Substitutions in a nanobody against a bacterial nucleotidyltransferase domain

An arginine stands out on one helix of the target, a bacterial nucleotidyltransferase domain-containing protein. Its long, positively charged side chain shares that helix with acidic residues and small or greasy ones, and a strand and a loop lie alongside. The binder is a nanobody (VHH) directed at this mixed surface.

Target sequence: MESENKNLLKLKELVTGFLKDEKVTILVFGSRARKENLPFSDVDIGIMPHNGFSDIKLALLREKIEDSSIPYKVDIVNLAEVSQGFRKEVLKDAVIWKD

Starting nanobody: QVQLVESGGGLVQAGGSLRLSCAASGRTSGIKSMGWFRQAPGKEREFVAVVSWSSGSTDYAHSVKGRFTISRDNAKNTVYLQMNSLKPEDTAVYYCAVVVRRGGGTLYIYWGQGTQVTVSS

Residues are numbered sequentially along each chain, without an antibody numbering scheme. Every structure and outcome here is a computed prediction, and none has been tested in the laboratory.

The arginine is target R62. In the starting model it meets binder Y108, in CDR3, while V99, L107 and I109 from the same loop gather around target A59. Framework residues F37 and W111 cover target L60, with F37 also reaching I56 and W111 reaching E63. In CDR1, K32 forms salt bridges with target D55 and E81. Each candidate is made from the best design so far, initially this one, and compared with it.

1. With Y108->D in CDR3, predicted affinity decreases sharply. The tyrosine lies against target R62 and hydrogen bonds to it, whereas the aspartate variant cannot be placed reliably on the target. A negative charge might seem a natural partner for arginine, but aspartate is short and costly to remove from water. The likely inference is that R62 is better served by a broad ring to lie against. The starting design stays.

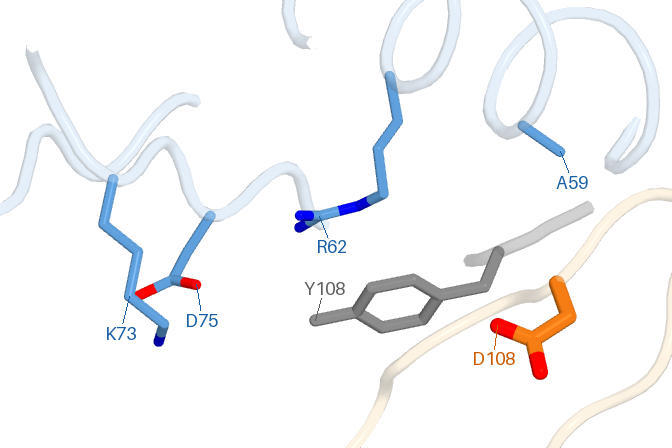
Binder substitution Y108->D near target A59, R62, K73 and D75, with the old side chain in gray, the new one in orange and target residues in blue. Dashes in these pictures mark polar contacts in a single prediction; only those that persist from model to model count as bonds in the text.

2. The CDR3 pair T106->N/L107->A gives a poorer predicted binder. Binder T106 only grazes target R62 and the strand from D75 to V77, while L107 rests on D55 and A59. The variant has no dependable pose from which to read new contacts. Cutting leucine back to alanine plausibly removes useful nonpolar surface, but the two effects cannot be separated, and neither substitution is kept.

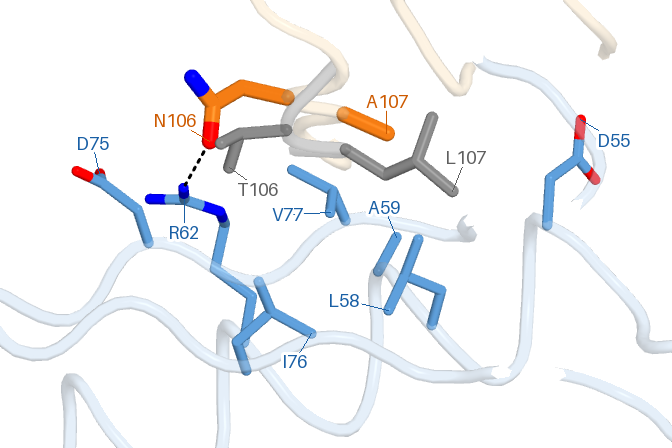
Binder substitutions T106->N/L107->A, with target D55, L58, A59, R62 and D75 to V77.

3. I109->D, also in CDR3, is predicted to destabilize the complex severely. The isoleucine sits against target A59, L60 and E63, and with aspartate the binding arrangement becomes uncertain. The substitution would put a negative charge on a nonpolar patch and beside a glutamate, which probably incurs both a desolvation cost and repulsion. The isoleucine is retained.

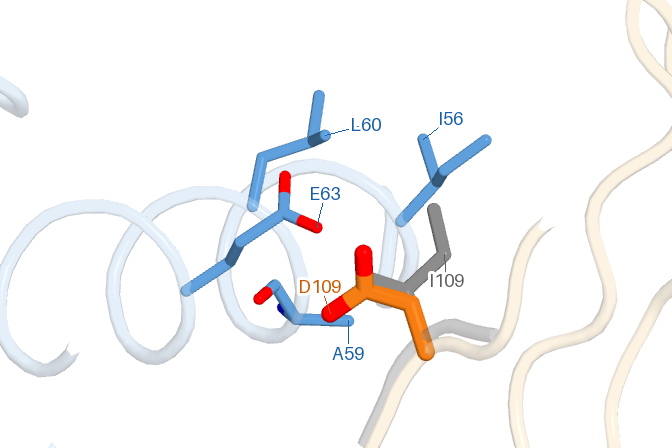
Binder substitution I109->D, laid onto the earlier design's pose, with target I56, A59, L60 and E63.

4. Combining K32->Y in CDR1 with I109->F in CDR3 brings a large predicted loss. Tyrosine cannot make the lysine's salt bridges to target D55 and E81, and phenylalanine puts a wide, rigid ring where isoleucine fits against A59, L60 and E63. No trustworthy pose emerges, so this candidate alone cannot show which change does the damage. Both are discarded.

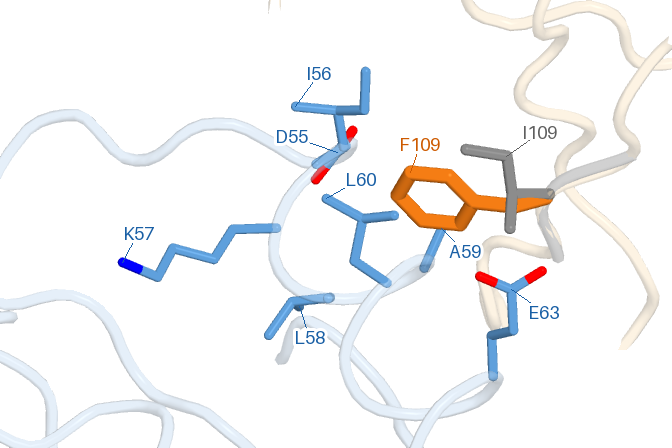
The I109->F substitution of this pair, laid onto the earlier design's pose, with target D55 to L60 and E63.

5. R101->N in CDR3 leaves predicted affinity about the same. The binder's arginine only brushes target E81 in this design, and the shorter, neutral asparagine makes no consistent contact. Little seems to be given up and nothing added, so the starting design remains the best design so far.

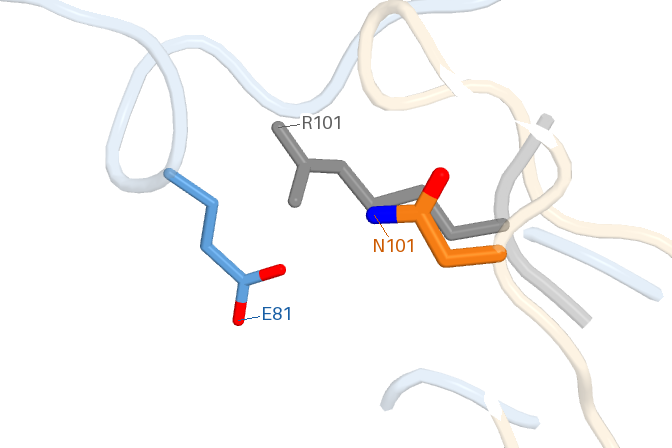
Binder substitution R101->N beside target E81.

6. G105->A in CDR3 makes no appreciable difference to predicted binding. Glycine and alanine alike make only glancing contact with target I76, while elsewhere binder W111 stops resting against E63. The loop appears to tolerate a methyl group here without making use of it, and the substitution is not adopted.

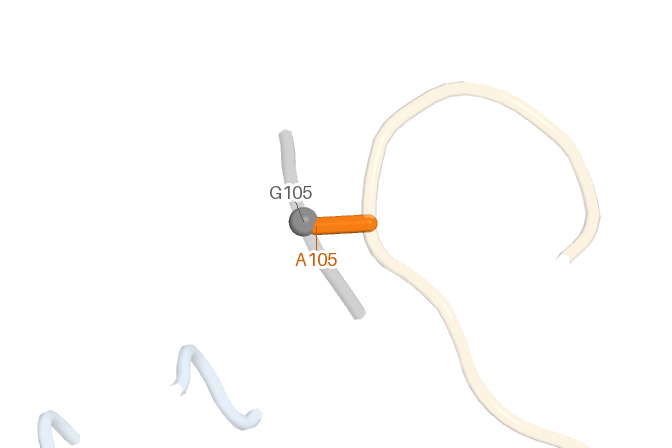
Binder substitution G105->A, with no target residue close enough to be drawn.

7. K32->S in CDR1 is predicted to boost binding. The lysine's salt bridges with target D55 and E81 give way to a hydrogen bond from serine to D55. New salt bridges appear elsewhere, joining binder R101 to D55 and framework R45 to target E63. One reading is that the small serine still satisfies D55 while leaving room for other side chains to settle, so a salt bridge is best judged along with its neighbors. This becomes the best design so far.

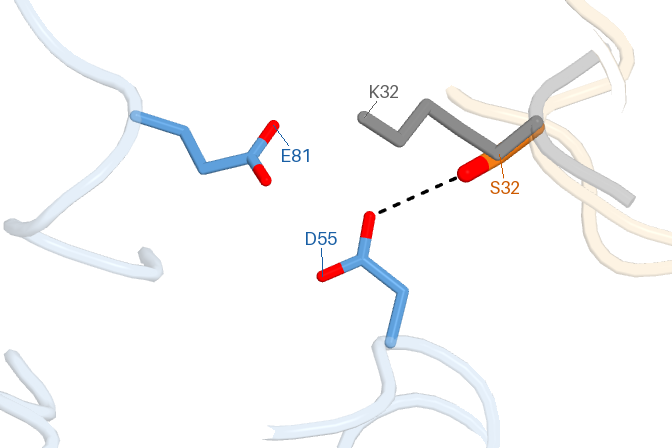
Binder substitution K32->S with target D55 and E81.

8. With G105->H in CDR3, predicted affinity is essentially unchanged. Where glycine skims target I76, histidine reaches V77, V82 and F86. The added contact brings no benefit, perhaps because covering a polar ring and restricting a flexible glycine offset it. G105 stays.

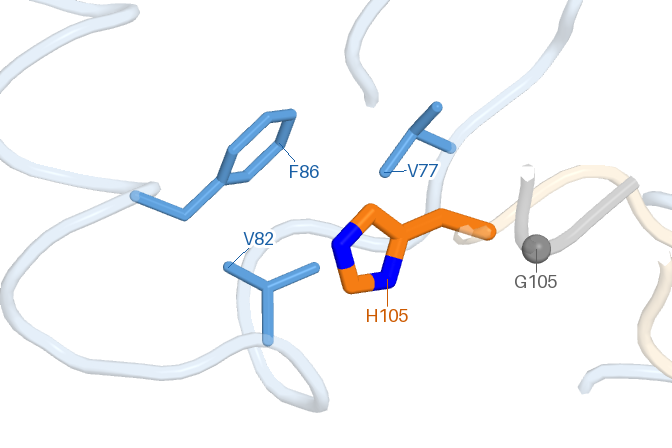
Binder substitution G105->H with target V77, V82 and F86.

9. Y108->P in CDR3 is predicted to diminish binding greatly. The tyrosine ring lies along target R62, and with proline the nanobody no longer has a credible placement. Proline lacks the broad face that aspartate also lacks, and it constrains the backbone as well, which may distort the loop. The design with K32->S remains in place.

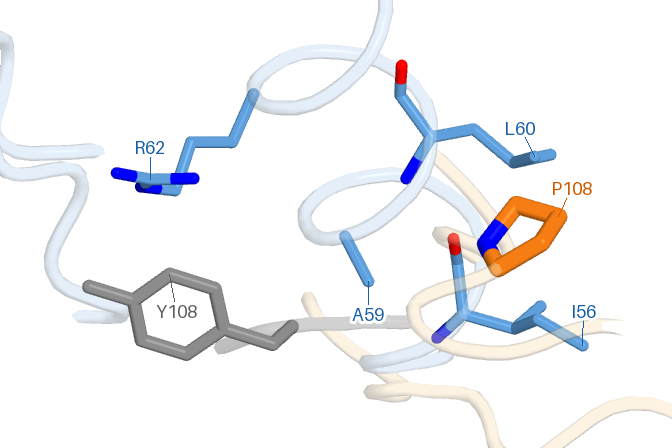
Binder substitution Y108->P, laid onto the earlier design's pose, with target I56, A59, L60 and R62.

10. G104->V in CDR3 yields a predicted gain. The glycine has only a faint contact with target V77, whereas valine leans against F86. A compact, nonpolar side chain suits an aromatic partner, and its branching may also steady this glycine-rich stretch. The best design so far now carries K32->S/G104->V.

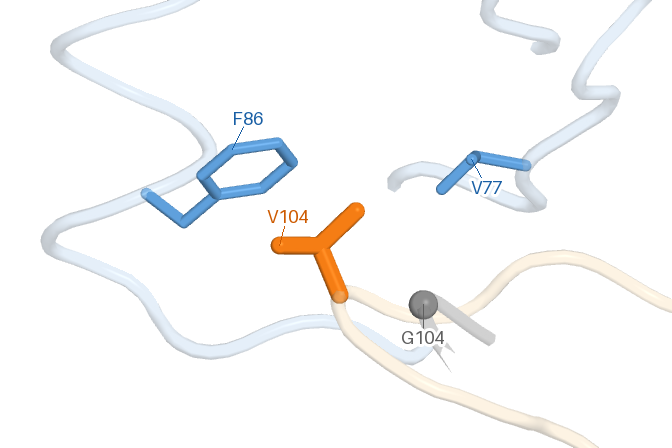
Binder substitution G104->V with target V77 and F86.

11. R101->E in CDR3 makes a far poorer predicted binder. The arginine's salt bridge with target D55 disappears, and glutamate finds no lasting partner. Binder Y108 gains a hydrogen bond to R62, but V99 leaves D55, T106 leaves D75, and L107 loses its backbone hydrogen bond with I76. Since neutral asparagine is tolerated in candidate 5, repulsion from target D55 and E81 is a likely cause of this wider disruption. R101 is kept.

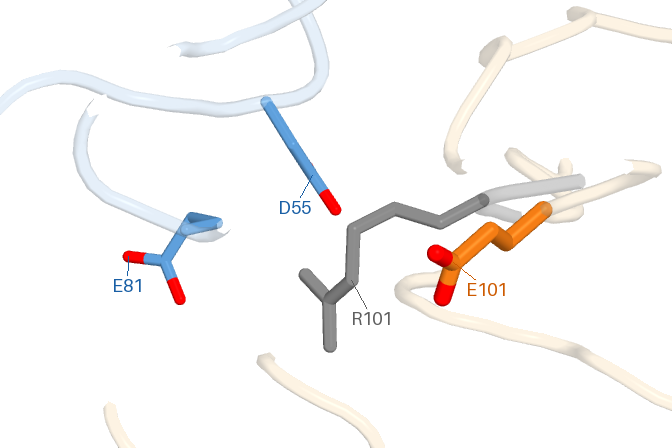
Binder substitution R101->E with target D55 and E81.

12. When I109->F is made alone in CDR3, predicted affinity decreases steeply. The isoleucine's fit against target A59, L60 and E63 is replaced by an unresolved pose. This substitution could therefore account for the loss in candidate 4, although the background differs and the effect of K32->Y remains unknown. Being nonpolar is apparently not enough at this position, where shape seems to matter too. The substitution is dropped.

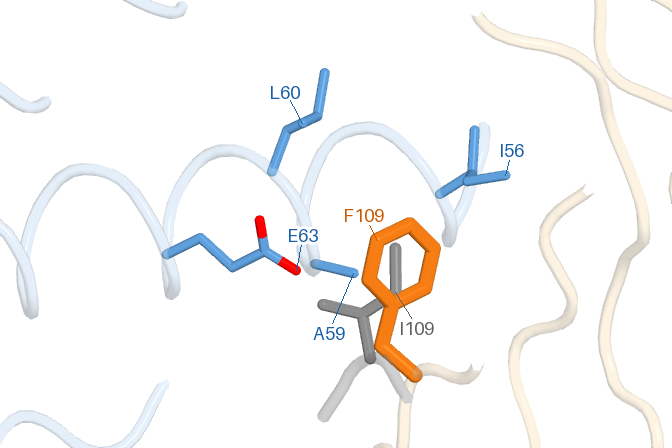
Binder substitution I109->F with target I56, A59, L60 and E63.

13. Together, T106->Q/L107->Y in CDR3 are predicted to stabilize the complex. Binder residue 106 moves from target D75 to V77. Tyrosine keeps the leucine's contacts with D55, L58 and A59 and extends to E81, to which it hydrogen bonds, while a backbone hydrogen bond to R62 replaces the one with I76. Nearby, binder S33 gains a hydrogen bond to D55, R101 gives up its salt bridge there, and V104 trades F86 for E81 and V82. Tyrosine plausibly suits a spot with both nonpolar surface and an acid at its edge, but the credit belongs to the pair. Both substitutions join the best design so far.

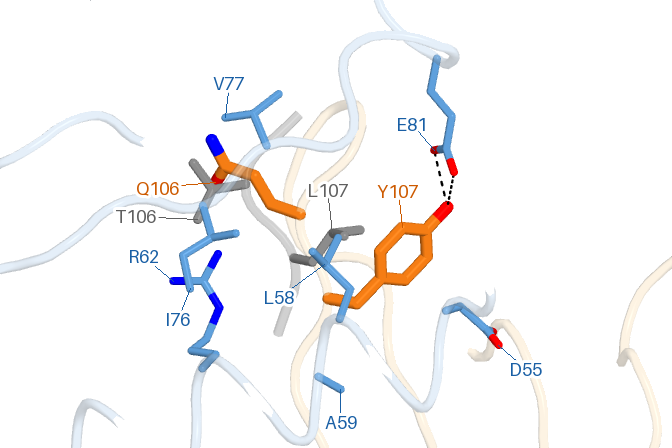
Binder substitutions T106->Q/L107->Y with target D55, L58, A59, R62, I76, V77 and E81.

14. I109->Y in CDR3 is predicted to destabilize the complex markedly. Instead of lying on target A59, L60 and E63, the new residue contacts L58, A59 and R62 and hydrogen bonds to the backbone of D55. The nanobody shifts, bringing binder F47 onto target K57 and binder A97 onto I56. Meanwhile S32 and S33 lose their hydrogen bonds to D55, and V99 parts from A59. As with phenylalanine, the ring seems too bulky for the isoleucine's place, and I109 stays.

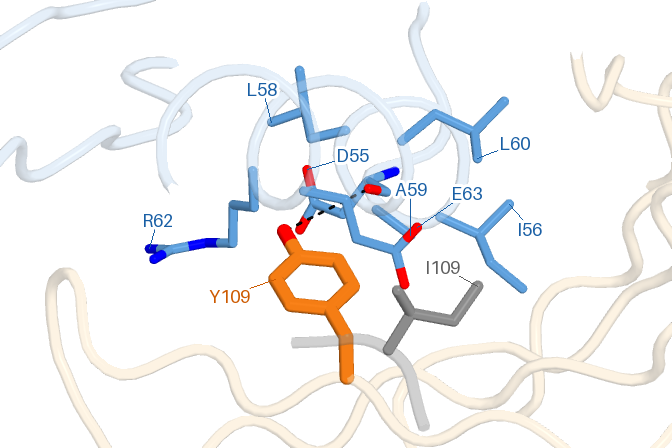
Binder substitution I109->Y with target D55, I56, L58, A59, L60, R62 and E63.

15. G103->R/Y108->W, both in CDR3, produce a better predicted binder. Binder residue 103 makes no regular target contact as either glycine or arginine. Tryptophan lies against target R62 without the tyrosine's hydrogen bond, and binder Q106 gains a hydrogen bond to that arginine. The larger ring may offer a better surface for a cation–π interaction, though R103 could also help through loop shape or attraction to the acidic site. Their contributions are not separated, and both are carried forward.

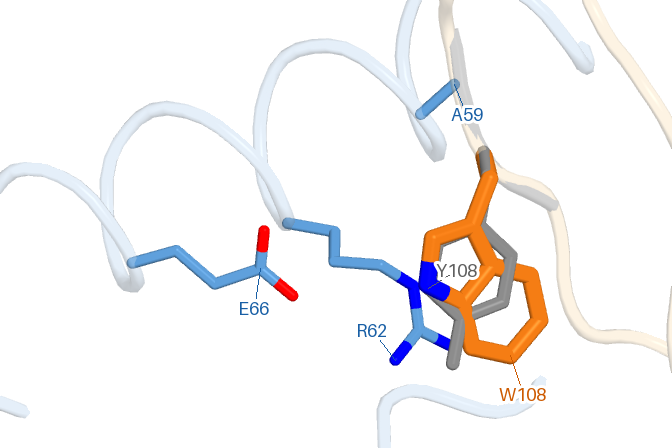
The Y108->W substitution of this pair, with target A59, R62 and E66.

16. R101->Q in CDR3 is roughly neutral for predicted binding. The arginine now forms a salt bridge with target E81, which glutamine only just reaches, and the backbone of binder G105 also loses its hydrogen bond to E81. The contacts do not explain why this costs so little. Taken with candidates 5 and 11, it suggests that avoiding a negative charge here matters more than supplying a positive one. The best design so far is unchanged.

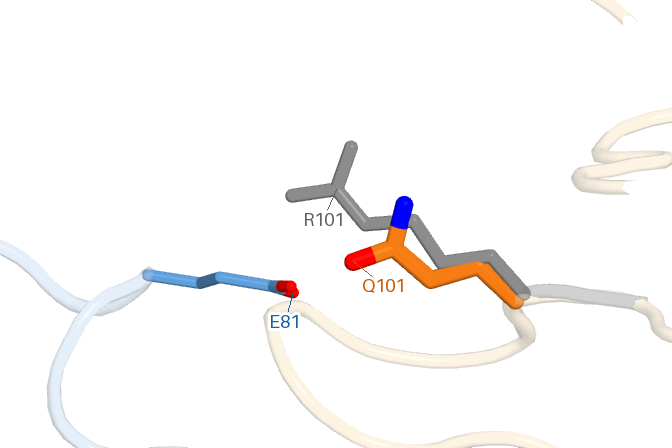
Binder substitution R101->Q beside target E81.

17. The CDR3 pair Y107->Q/W108->G causes a heavy predicted loss. Binder Y107 spans target D55, L58, A59 and E81, and W108 covers R62. With both rings removed, no reliable pose remains. Lost surface and a looser backbone at the glycine are plausible causes, but the share of each substitution is unknown. Neither is kept.

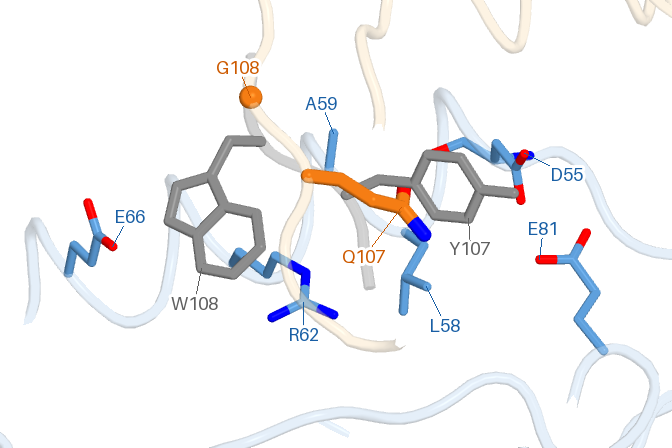
Binder substitutions Y107->Q/W108->G with target D55, L58, A59, R62, E66 and E81.

18. W108->Q in CDR3 is predicted to diminish binding. Glutamine makes only slight contact with target A59 and R62, where tryptophan rests firmly on the arginine. Binder Q106 and the backbone of Y107 lose their hydrogen bonds to R62, and R101 loses its salt bridge with E81. This suggests that the ring helps hold the surrounding loop in position, although it does not show that tryptophan beats tyrosine. W108 is retained.

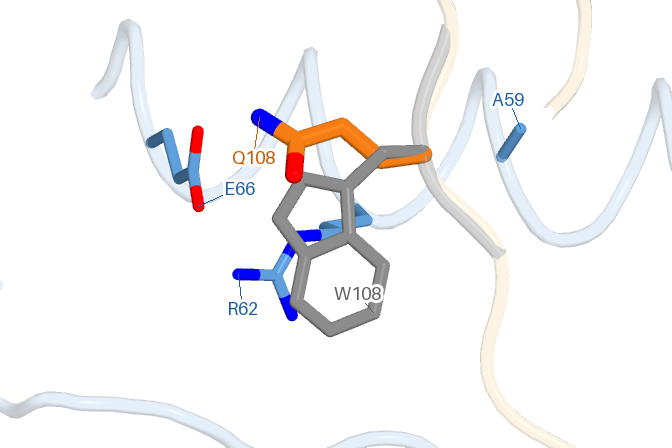
Binder substitution W108->Q with target A59, R62 and E66.

The best design overall is candidate 15, which carries K32->S/G103->R/G104->V/T106->Q/L107->Y/Y108->W. It is a far better predicted binder than the starting nanobody, and its interface is modelled with confidence.

Final nanobody: QVQLVESGGGLVQAGGSLRLSCAASGRTSGISSMGWFRQAPGKEREFVAVVSWSSGSTDYAHSVKGRFTISRDNAKNTVYLQMNSLKPEDTAVYYCAVVVRRRVGQYWIYWGQGTQVTVSS

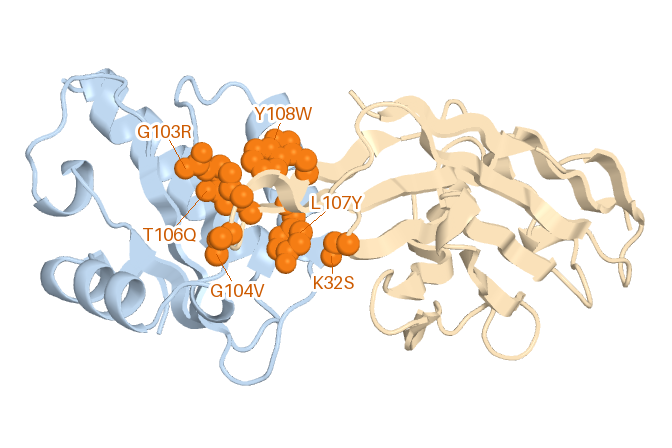
The whole final complex, with the target in pale blue, the binder in pale orange and the side chains that differ from the start as orange spheres.

Against this target, the predictions favor a binder that covers the helix from D55 to E63 with well-fitted side chains, led by binder positions 107 to 109. Position 108 wants an aromatic ring against target R62, and aspartate, proline and glutamine all fare worse. Position 109 prefers the compact, branched isoleucine on target A59, L60 and E63, with aspartate, phenylalanine and tyrosine all to be avoided. At 107, tyrosine bridges the helix and target E81, and it is favored together with glutamine at 106. Binder F37, V99 and W111 complete the cover over target I56, A59 and L60, though no substitution tests them.

Around this core, the predictions favor a small hydrogen-bonding serine at binder position 32, facing target D55, and a nonpolar valine at 104, near target V82. Position 105 accepts alanine or histidine without benefit, and the value of arginine at 103 is unresolved. Position 101 tolerates positive or neutral polar side chains, but a negative charge there, close to target D55 and E81, is best avoided.